Substitutions in a nanobody against a CPCC domain protein

The target is a cysteine-rich CPCC domain-containing protein from a Magnetococcales bacterium.

Target sequence: MQATNNDKPRTHCLVCGFDFGQEVIREDDCPCCGFFMGYFWEDAGLEHIRIGRLHWIEKQKARWDSPAMQPAEWSVDKAWAQVRANVPKKFQ

Starting nanobody, numbered sequentially along the chain: QVQLVESGGGLVQPRGSLRLSCAASGFTDDILLISWYRQAPGKEREMVSTIIHVTGSTNYSDSVKGRFTISRDNAKNTVYLHMNSLKPEDTAVYYCNAFTRRGEPWGQGTQVTVSS

Backbone model:
Amino acid sequence: MQATNNDKPRTHCLVCGFDFGQEVIREDDCPCCGFFMGYFWEDAGLEHIRIGRLHWIEKQKARWDSPAMQPAEWSVDKAWAQVRANVPKKFQ
Amino acid sequence: QVQLVESGGGLVQPRGSLRLSCAASGFTDDILLISWYRQAPGKEREMVSTIIHVTGSTNYSDSVKGRFTISRDNAKNTVYLHMNSLKPEDTAVYYCNAFTRRGEPWGQGTQVTVSS
């Protein structure tokens, strides 16, 4: 989501681009990158989102926090593709 | 969960030195960066220094740049703040704060008093 507005709910993780398929619930962890949604939605700034993404890619090697939900054929390249497709450009 | 404990505060003379420690425990692999803040009586809490774990990059507020050094000992899960050339205006409660995947815990703080 490029800017906060009251028209549409956010449905994707701002760190990794995971699609919840519904409005993001602030008390949930992202099953993909593992980041707490309320914290990153409410308190984190752009630089912290980017540091978190770097940590996920570089230290965690883009592994899913919920391994059972990780797609077959997952890779760092697919993780970047998800980010590019789903994270608003302002937060990339 | 991540827990932070500060130590090393005390009374020191002007132009003196002190080393603060911020020991992390719990899910320390969740830590993305550690920051030191300070709060003097009647003032707002202000950022002092930050270290980013994945890159090792460090930042300092203008008021402490050149006098304070932040460093990290990965083996001990501990971040240090080396404070040199201390001034009475450095008197404050110093807090460490962690930005983590799942929250932003604070320590309880350690008092630094620089005598006038």

All structures here are computed, and each binding outcome is a prediction drawn from them, not a measurement.

1. What happens when the binder's CDR1 changes from leucine 32 to valine? Result: predicted binding is stronger, and this mutant becomes the current lead. Leu32 packs against the target's Phe35, Gly52 and His55. Val32 keeps Phe35 and His55 but meets Ile51 instead of Gly52, suggesting that a compact hydrophobic side chain fits better against this helix.

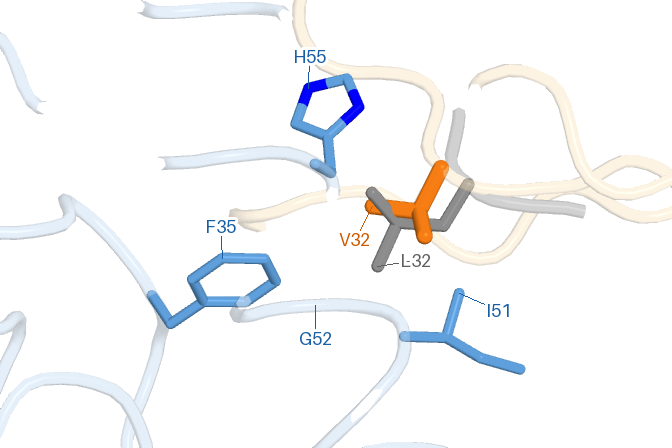
Leucine 32 to valine, with the old side chain gray, the new one orange, and target Phe35, Ile51, Gly52 and His55 blue. Here and below, any dashes link polar atoms that lie close in one sampled model; only those that persist from model to model count as bonds in the text.

2. How does the same position respond to changing valine 32 to histidine? Result: predicted binding is much weaker, so Val32 stays. His32 still reaches the target's Phe35 and His55, but trades Ile51 for Gly52. A larger, more polar ring probably suits this spot poorly.

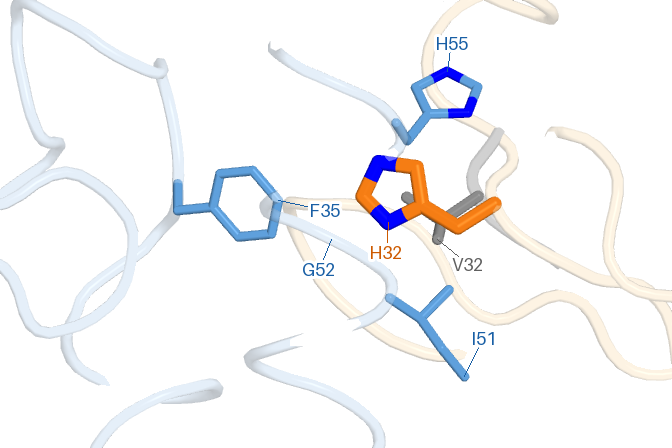
Valine 32 to histidine, beside target Phe35, Ile51, Gly52 and His55.

3. What does glutamate 104 to phenylalanine do in the binder's CDR3? Result: predicted binding is about the same, and the current lead stands. Either side chain rests against the target's Tyr39, and the binder's Arg102 gains a backbone hydrogen bond to that tyrosine. An aromatic partner here appears to offer no net advantage.

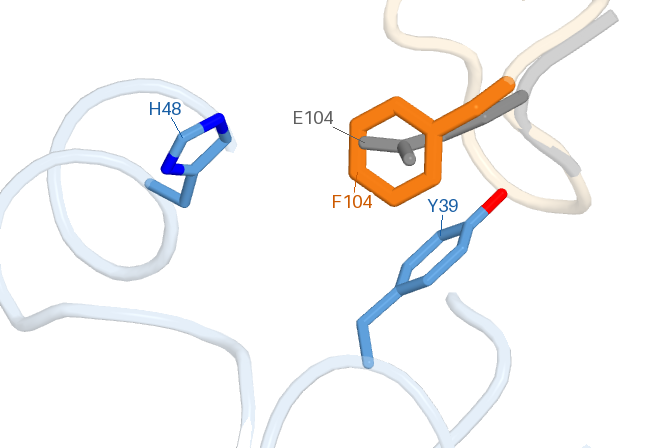
Glutamate 104 to phenylalanine, with target Tyr39 and His48.

4. Back in CDR1, what is the effect of aspartate 30 to isoleucine? Result: the mutant has weaker predicted binding and is set aside. Asp30 only grazes the target's His55, whereas Ile30 packs against its Gln60. However, hydrogen bonds disappear between binder Asp29 and target His55, and between binder Arg102 and target Gly34. These losses may outweigh the new packing.

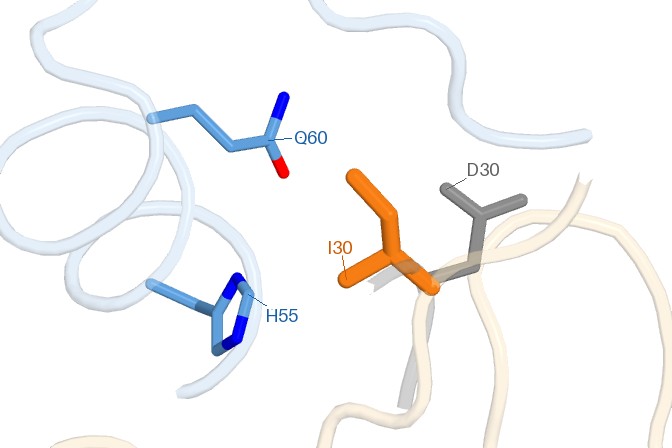
Aspartate 30 to isoleucine, near target His55 and Gln60.

5. How does phenylalanine 99 to asparagine in CDR3 compare with the current lead? Result: predicted binding is far weaker, and Phe99 is kept. Its ring lies against the target's Phe35, Tyr39 and His48, while Asn99 merely brushes Phe40 and His48. A small polar amide presumably cannot cover this aromatic surface.

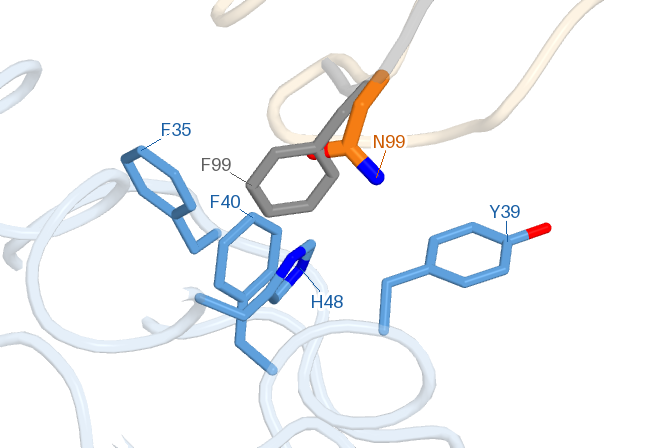
Phenylalanine 99 to asparagine, among target Phe35, Tyr39, Phe40 and His48.

6. What follows from valine 54 to asparagine in CDR2? Result: much weaker binding is predicted, so Val54 remains. Valine packs against the target's Leu54 and His55; asparagine instead touches and hydrogen-bonds to its Glu58. Binder Asp29 gains a salt bridge to target Lys59, and binder Arg72 no longer sits near that like charge, but binder Arg102 loses its salt bridge to target Asp29. The polar gains apparently cannot replace the hydrophobic packing and lost bridge.

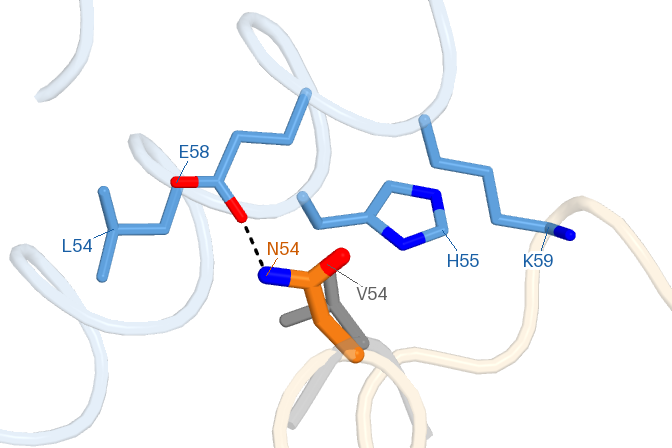
Valine 54 to asparagine, with target Leu54, His55, Glu58 and Lys59.

7. What about isoleucine 31 to tyrosine in CDR1? Result: predicted binding is weaker, and the substitution is dropped. Both residues make only glancing contact with the target's His55. Elsewhere, binder His53 comes to rest on target Lys59, binder Arg72 no longer neighbors that lysine, and binder Val54 loses its packing on His55. The cost may therefore be indirect, through a shift in CDR2.

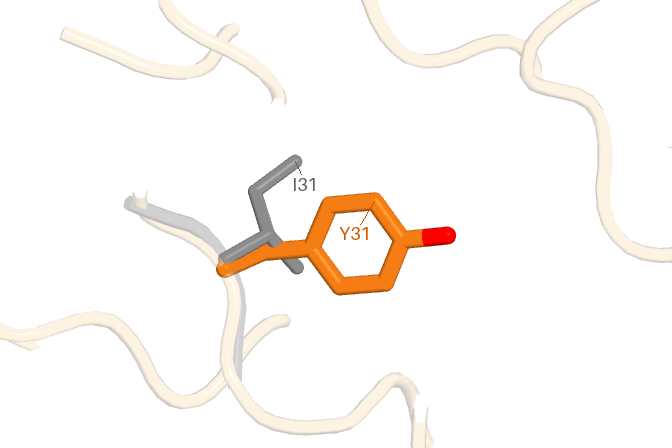
Isoleucine 31 to tyrosine, with no target residue near enough to be drawn.

8. How does the binder respond to aspartate 29 to glutamine in CDR1? Result: predicted binding is essentially unchanged, and the current lead stays. The backbone hydrogen bond to the target's His55 survives, although binder Arg102 loses its salt bridge to the target's own Asp29. A negative charge at binder position 29 seems dispensable.

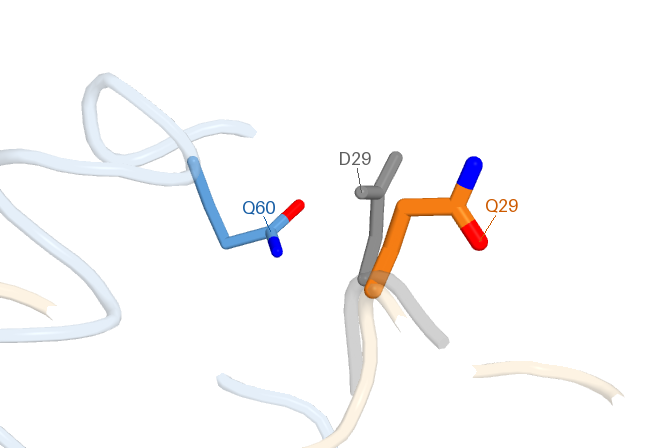
Aspartate 29 to glutamine, beside target Gln60.

9. What does valine 32 to tyrosine do in CDR1? Result: predicted binding is far weaker, and Val32 holds its place. Like histidine, tyrosine contacts the target's Phe35, Gly52 and His55 but misses Ile51. Binder Phe99 picks up Ile51 and binder Glu104 hydrogen-bonds to target His48, while binder Arg102 loses its bond to target Gly34. Both rings tried at position 32 seem too bulky for the site.

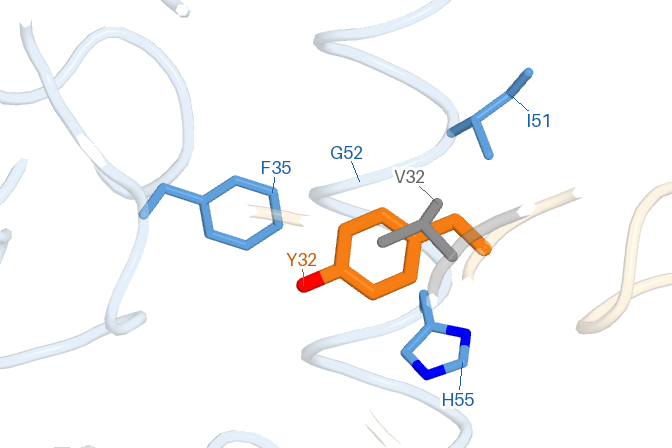
Valine 32 to tyrosine, with target Phe35, Ile51, Gly52 and His55.

10. What comes of arginine 102 to valine in CDR3? Result: this mutant is predicted to bind more weakly and is not kept. Arg102 forms salt bridges with the target's Asp29 and Asp65 and a hydrogen bond to its Gly34 backbone. Short, uncharged Val102 only skims Gly34 and Phe36, suggesting that these acidic loops favor a long, positive side chain.

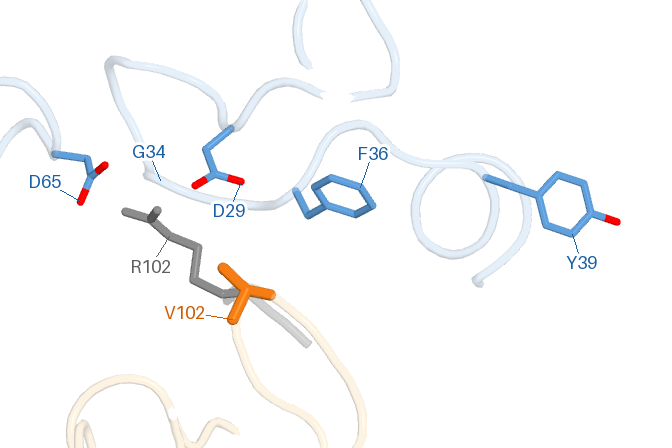
Arginine 102 to valine, among target Asp29, Gly34, Phe36, Tyr39 and Asp65.

11. How does isoleucine 52 to aspartate fare in CDR2? Result: predicted binding holds roughly level, and Ile52 stays. Its packing against the target's Ile51 dwindles to a light touch with aspartate. Meanwhile, binder Arg101 gains contact with target His55, and binder Arg102 packs on target Asp29 and Phe36 while losing its Asp29 salt bridge. Either the Ile51 contact matters little or these shifts compensate.

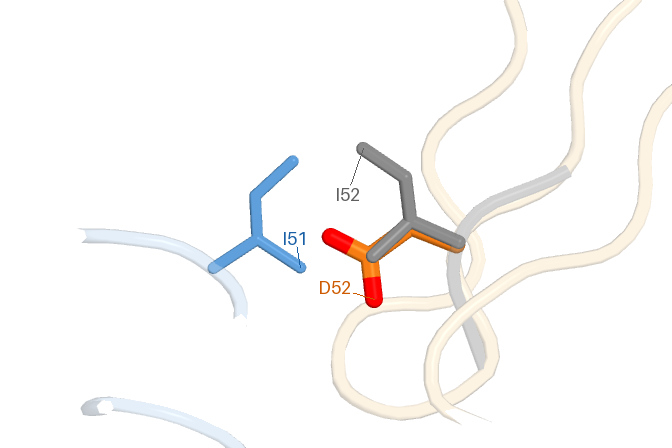
Isoleucine 52 to aspartate, next to target Ile51.

12. Returning to CDR3, what does phenylalanine 99 to leucine do? Result: predicted binding is weaker, so Phe99 remains. Leucine packs against the target's Phe40 and His48 but gives up Phe35 and Tyr39. The penalty is smaller than with asparagine, suggesting that hydrophobicity helps but a broad aromatic ring fits best of the three.

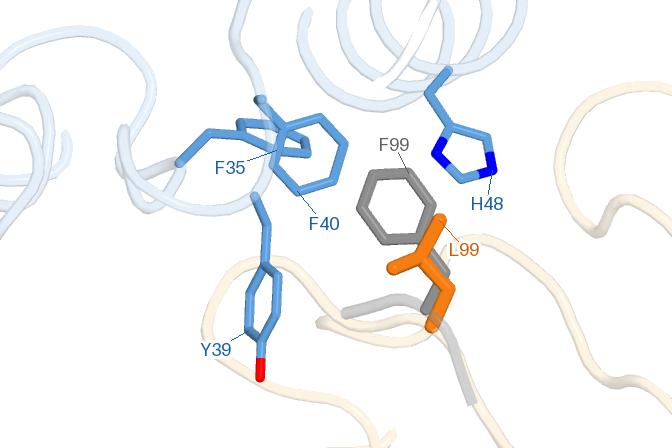
Phenylalanine 99 to leucine, with target Phe35, Tyr39, Phe40 and His48.

13. What is the effect of aspartate 29 to leucine in the binder's CDR1? Result: weaker binding is predicted, and Asp29 is retained. The backbone hydrogen bond to the target's His55 persists, so the contacts do not explain the drop. Since glutamine is tolerated, this position may prefer a polar side chain.

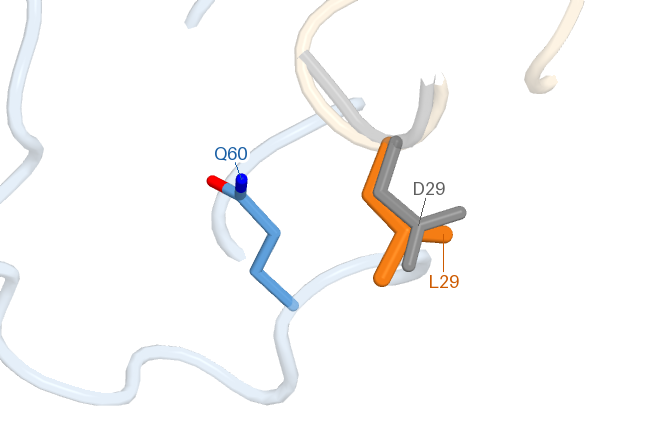
Aspartate 29 to leucine, near target Gln60.

14. How does arginine 102 to lysine in CDR3 compare? Result: predicted binding is stronger, and the mutant, carrying Val32 and Lys102, becomes the current lead. Lysine keeps both salt bridges, to the target's Asp29 and Asp65, and the hydrogen bond to its Gly34 backbone. Unchanged contacts cannot account for the gain, though the smaller charged tip may fit more easily.

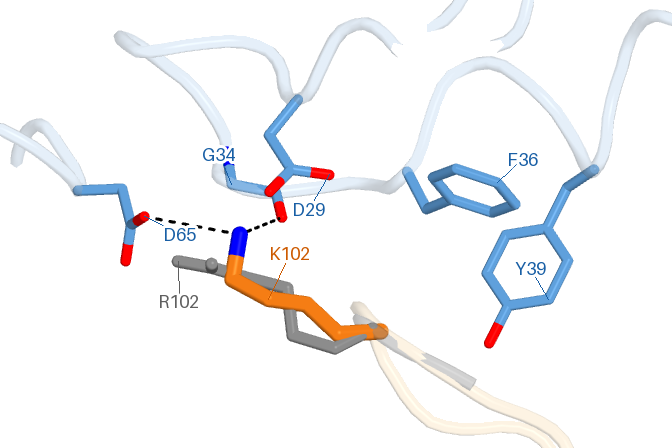
Arginine 102 to lysine, among target Asp29, Gly34, Phe36, Tyr39 and Asp65.

15. What happens with threonine 100 to leucine in CDR3? Result: predicted binding stays about where it is, and Thr100 is kept. Both residues hydrogen-bond to the target's Tyr39 through their backbone, and binder Lys102 adds packing against target Asp29. A main-chain bond can survive a side-chain swap, which likely explains the tolerance.

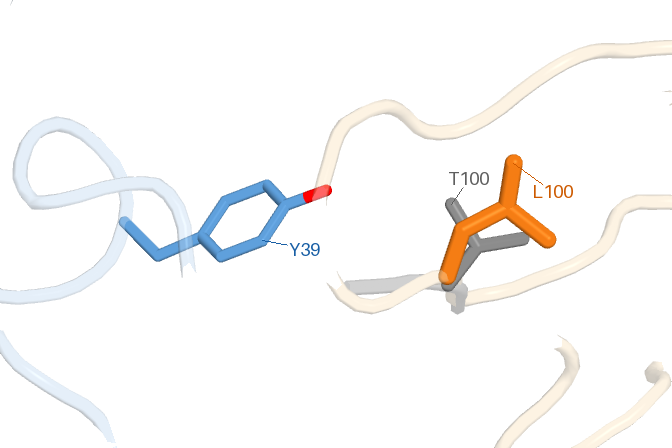
Threonine 100 to leucine, beside target Tyr39.

16. One residue along, what does arginine 101 to lysine do? Result: stronger binding is predicted, and Lys101 joins Val32 and Lys102 in the current lead. Both residues pack against the target's Gly34 and Phe35 and hydrogen-bond to the backbone of its Cys33 and Phe36. Lysine exchanges the salt bridge with target Asp65 for a hydrogen bond to target Gln60. That bridge may be expendable because binder Lys102 already pairs with Asp65.

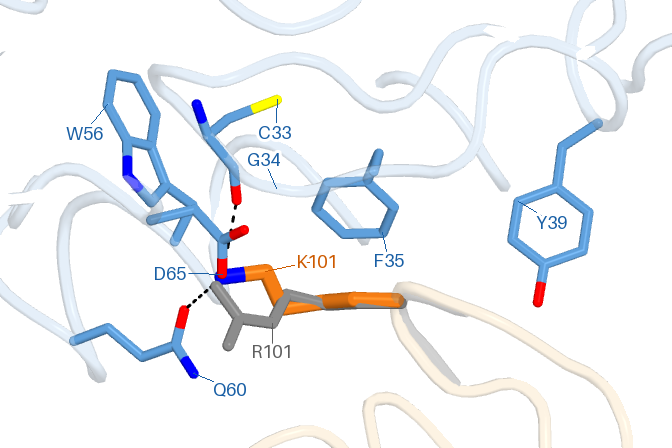
Arginine 101 to lysine, with target Cys33, Gly34, Phe35, Gln60 and Asp65.

17. How does CDR2 respond to valine 54 to isoleucine? Result: there is little change in predicted binding, so Val54 stays. Isoleucine keeps the target's Leu54 and swaps His55 for Lys59, which also gains a salt bridge from binder Asp29. Set against the asparagine mutant, this suggests that hydrophobic contact with Leu54 is what counts.

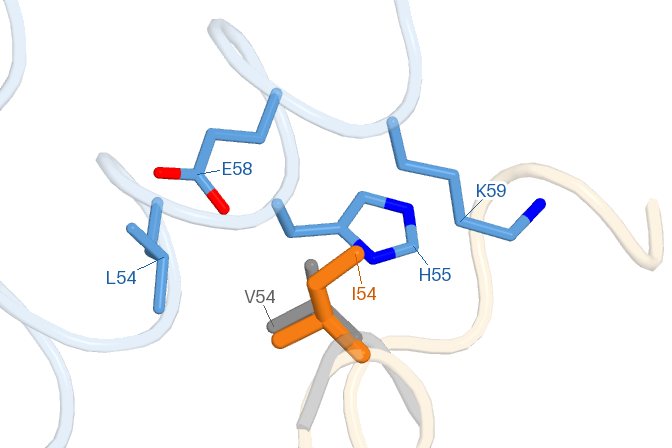
Valine 54 to isoleucine, with target Leu54, His55, Glu58 and Lys59.

18. What follows from aspartate 30 to serine in CDR1? Result: predicted binding is weaker, and the substitution is discarded. In the current lead, Asp30 hydrogen-bonds to the target's Gln60, whereas Ser30 makes no lasting contact. Serine may be too short, and isoleucine's earlier result suggests that reach without a polar group is also insufficient.

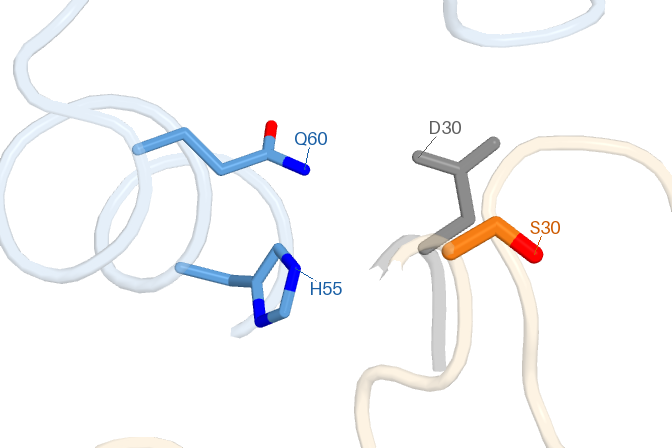
Aspartate 30 to serine, near target His55 and Gln60.

19. What does isoleucine 52 to leucine do in CDR2? Result: the mutant shows weaker predicted binding, and Ile52 is retained. Both isomers pack against the target's Ile51, so the contacts leave the loss unexplained. Because aspartate is tolerated here, shape may matter more than hydrophobicity.

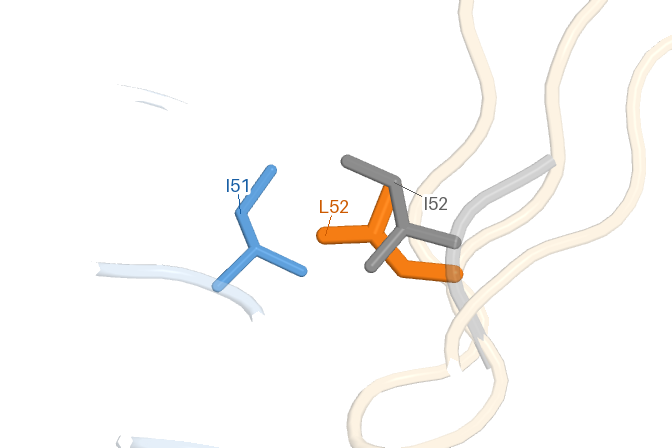
Isoleucine 52 to leucine, next to target Ile51.

The best design overall is mutant 16, combining leucine 32 to valine, arginine 102 to lysine and arginine 101 to lysine. Its predicted binding is much stronger than that of the starting nanobody, and its interface is modelled with confidence.

Final sequence: QVQLVESGGGLVQPRGSLRLSCAASGFTDDIVLISWYRQAPGKEREMVSTIIHVTGSTNYSDSVKGRFTISRDNAKNTVYLHMNSLKPEDTAVYYCNAFTKKGEPWGQGTQVTVSS

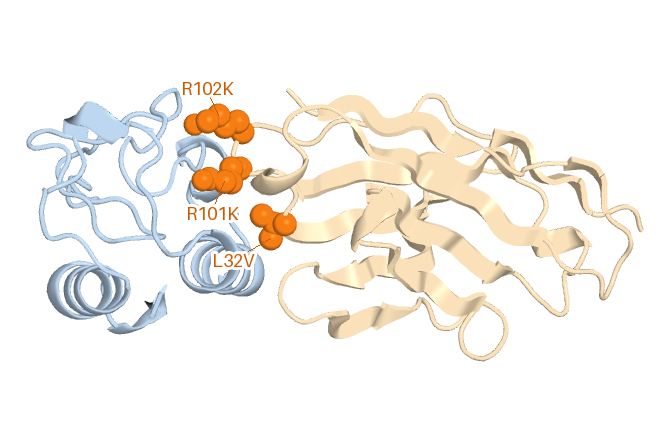
The whole final complex, with the target pale blue, the binder pale orange and the side chains that differ from the start as orange spheres.

Against this target, the predictions favor three hydrophobic anchors on the binder: a compact valine at 32 against target Phe35, Ile51 and His55; an aromatic ring at 99 against target Phe35, Tyr39 and His48; and valine or isoleucine at 54 against target Leu54. They favor lysine over arginine at binder positions 101 and 102, the first bonding to the target's loop backbone and Gln60, the second pairing with its Asp29 and Asp65. Near target His55 and Gln60, they prefer a polar residue at binder position 29 and aspartate at 30.

Binder positions 100 and 104 each tolerate the one substitution tried. The predictions argue against bulky rings at 31 or 32, asparagine at 54 or 99, leucine at 29, 52 or 99, isoleucine or serine at 30, and a short, uncharged side chain at 102.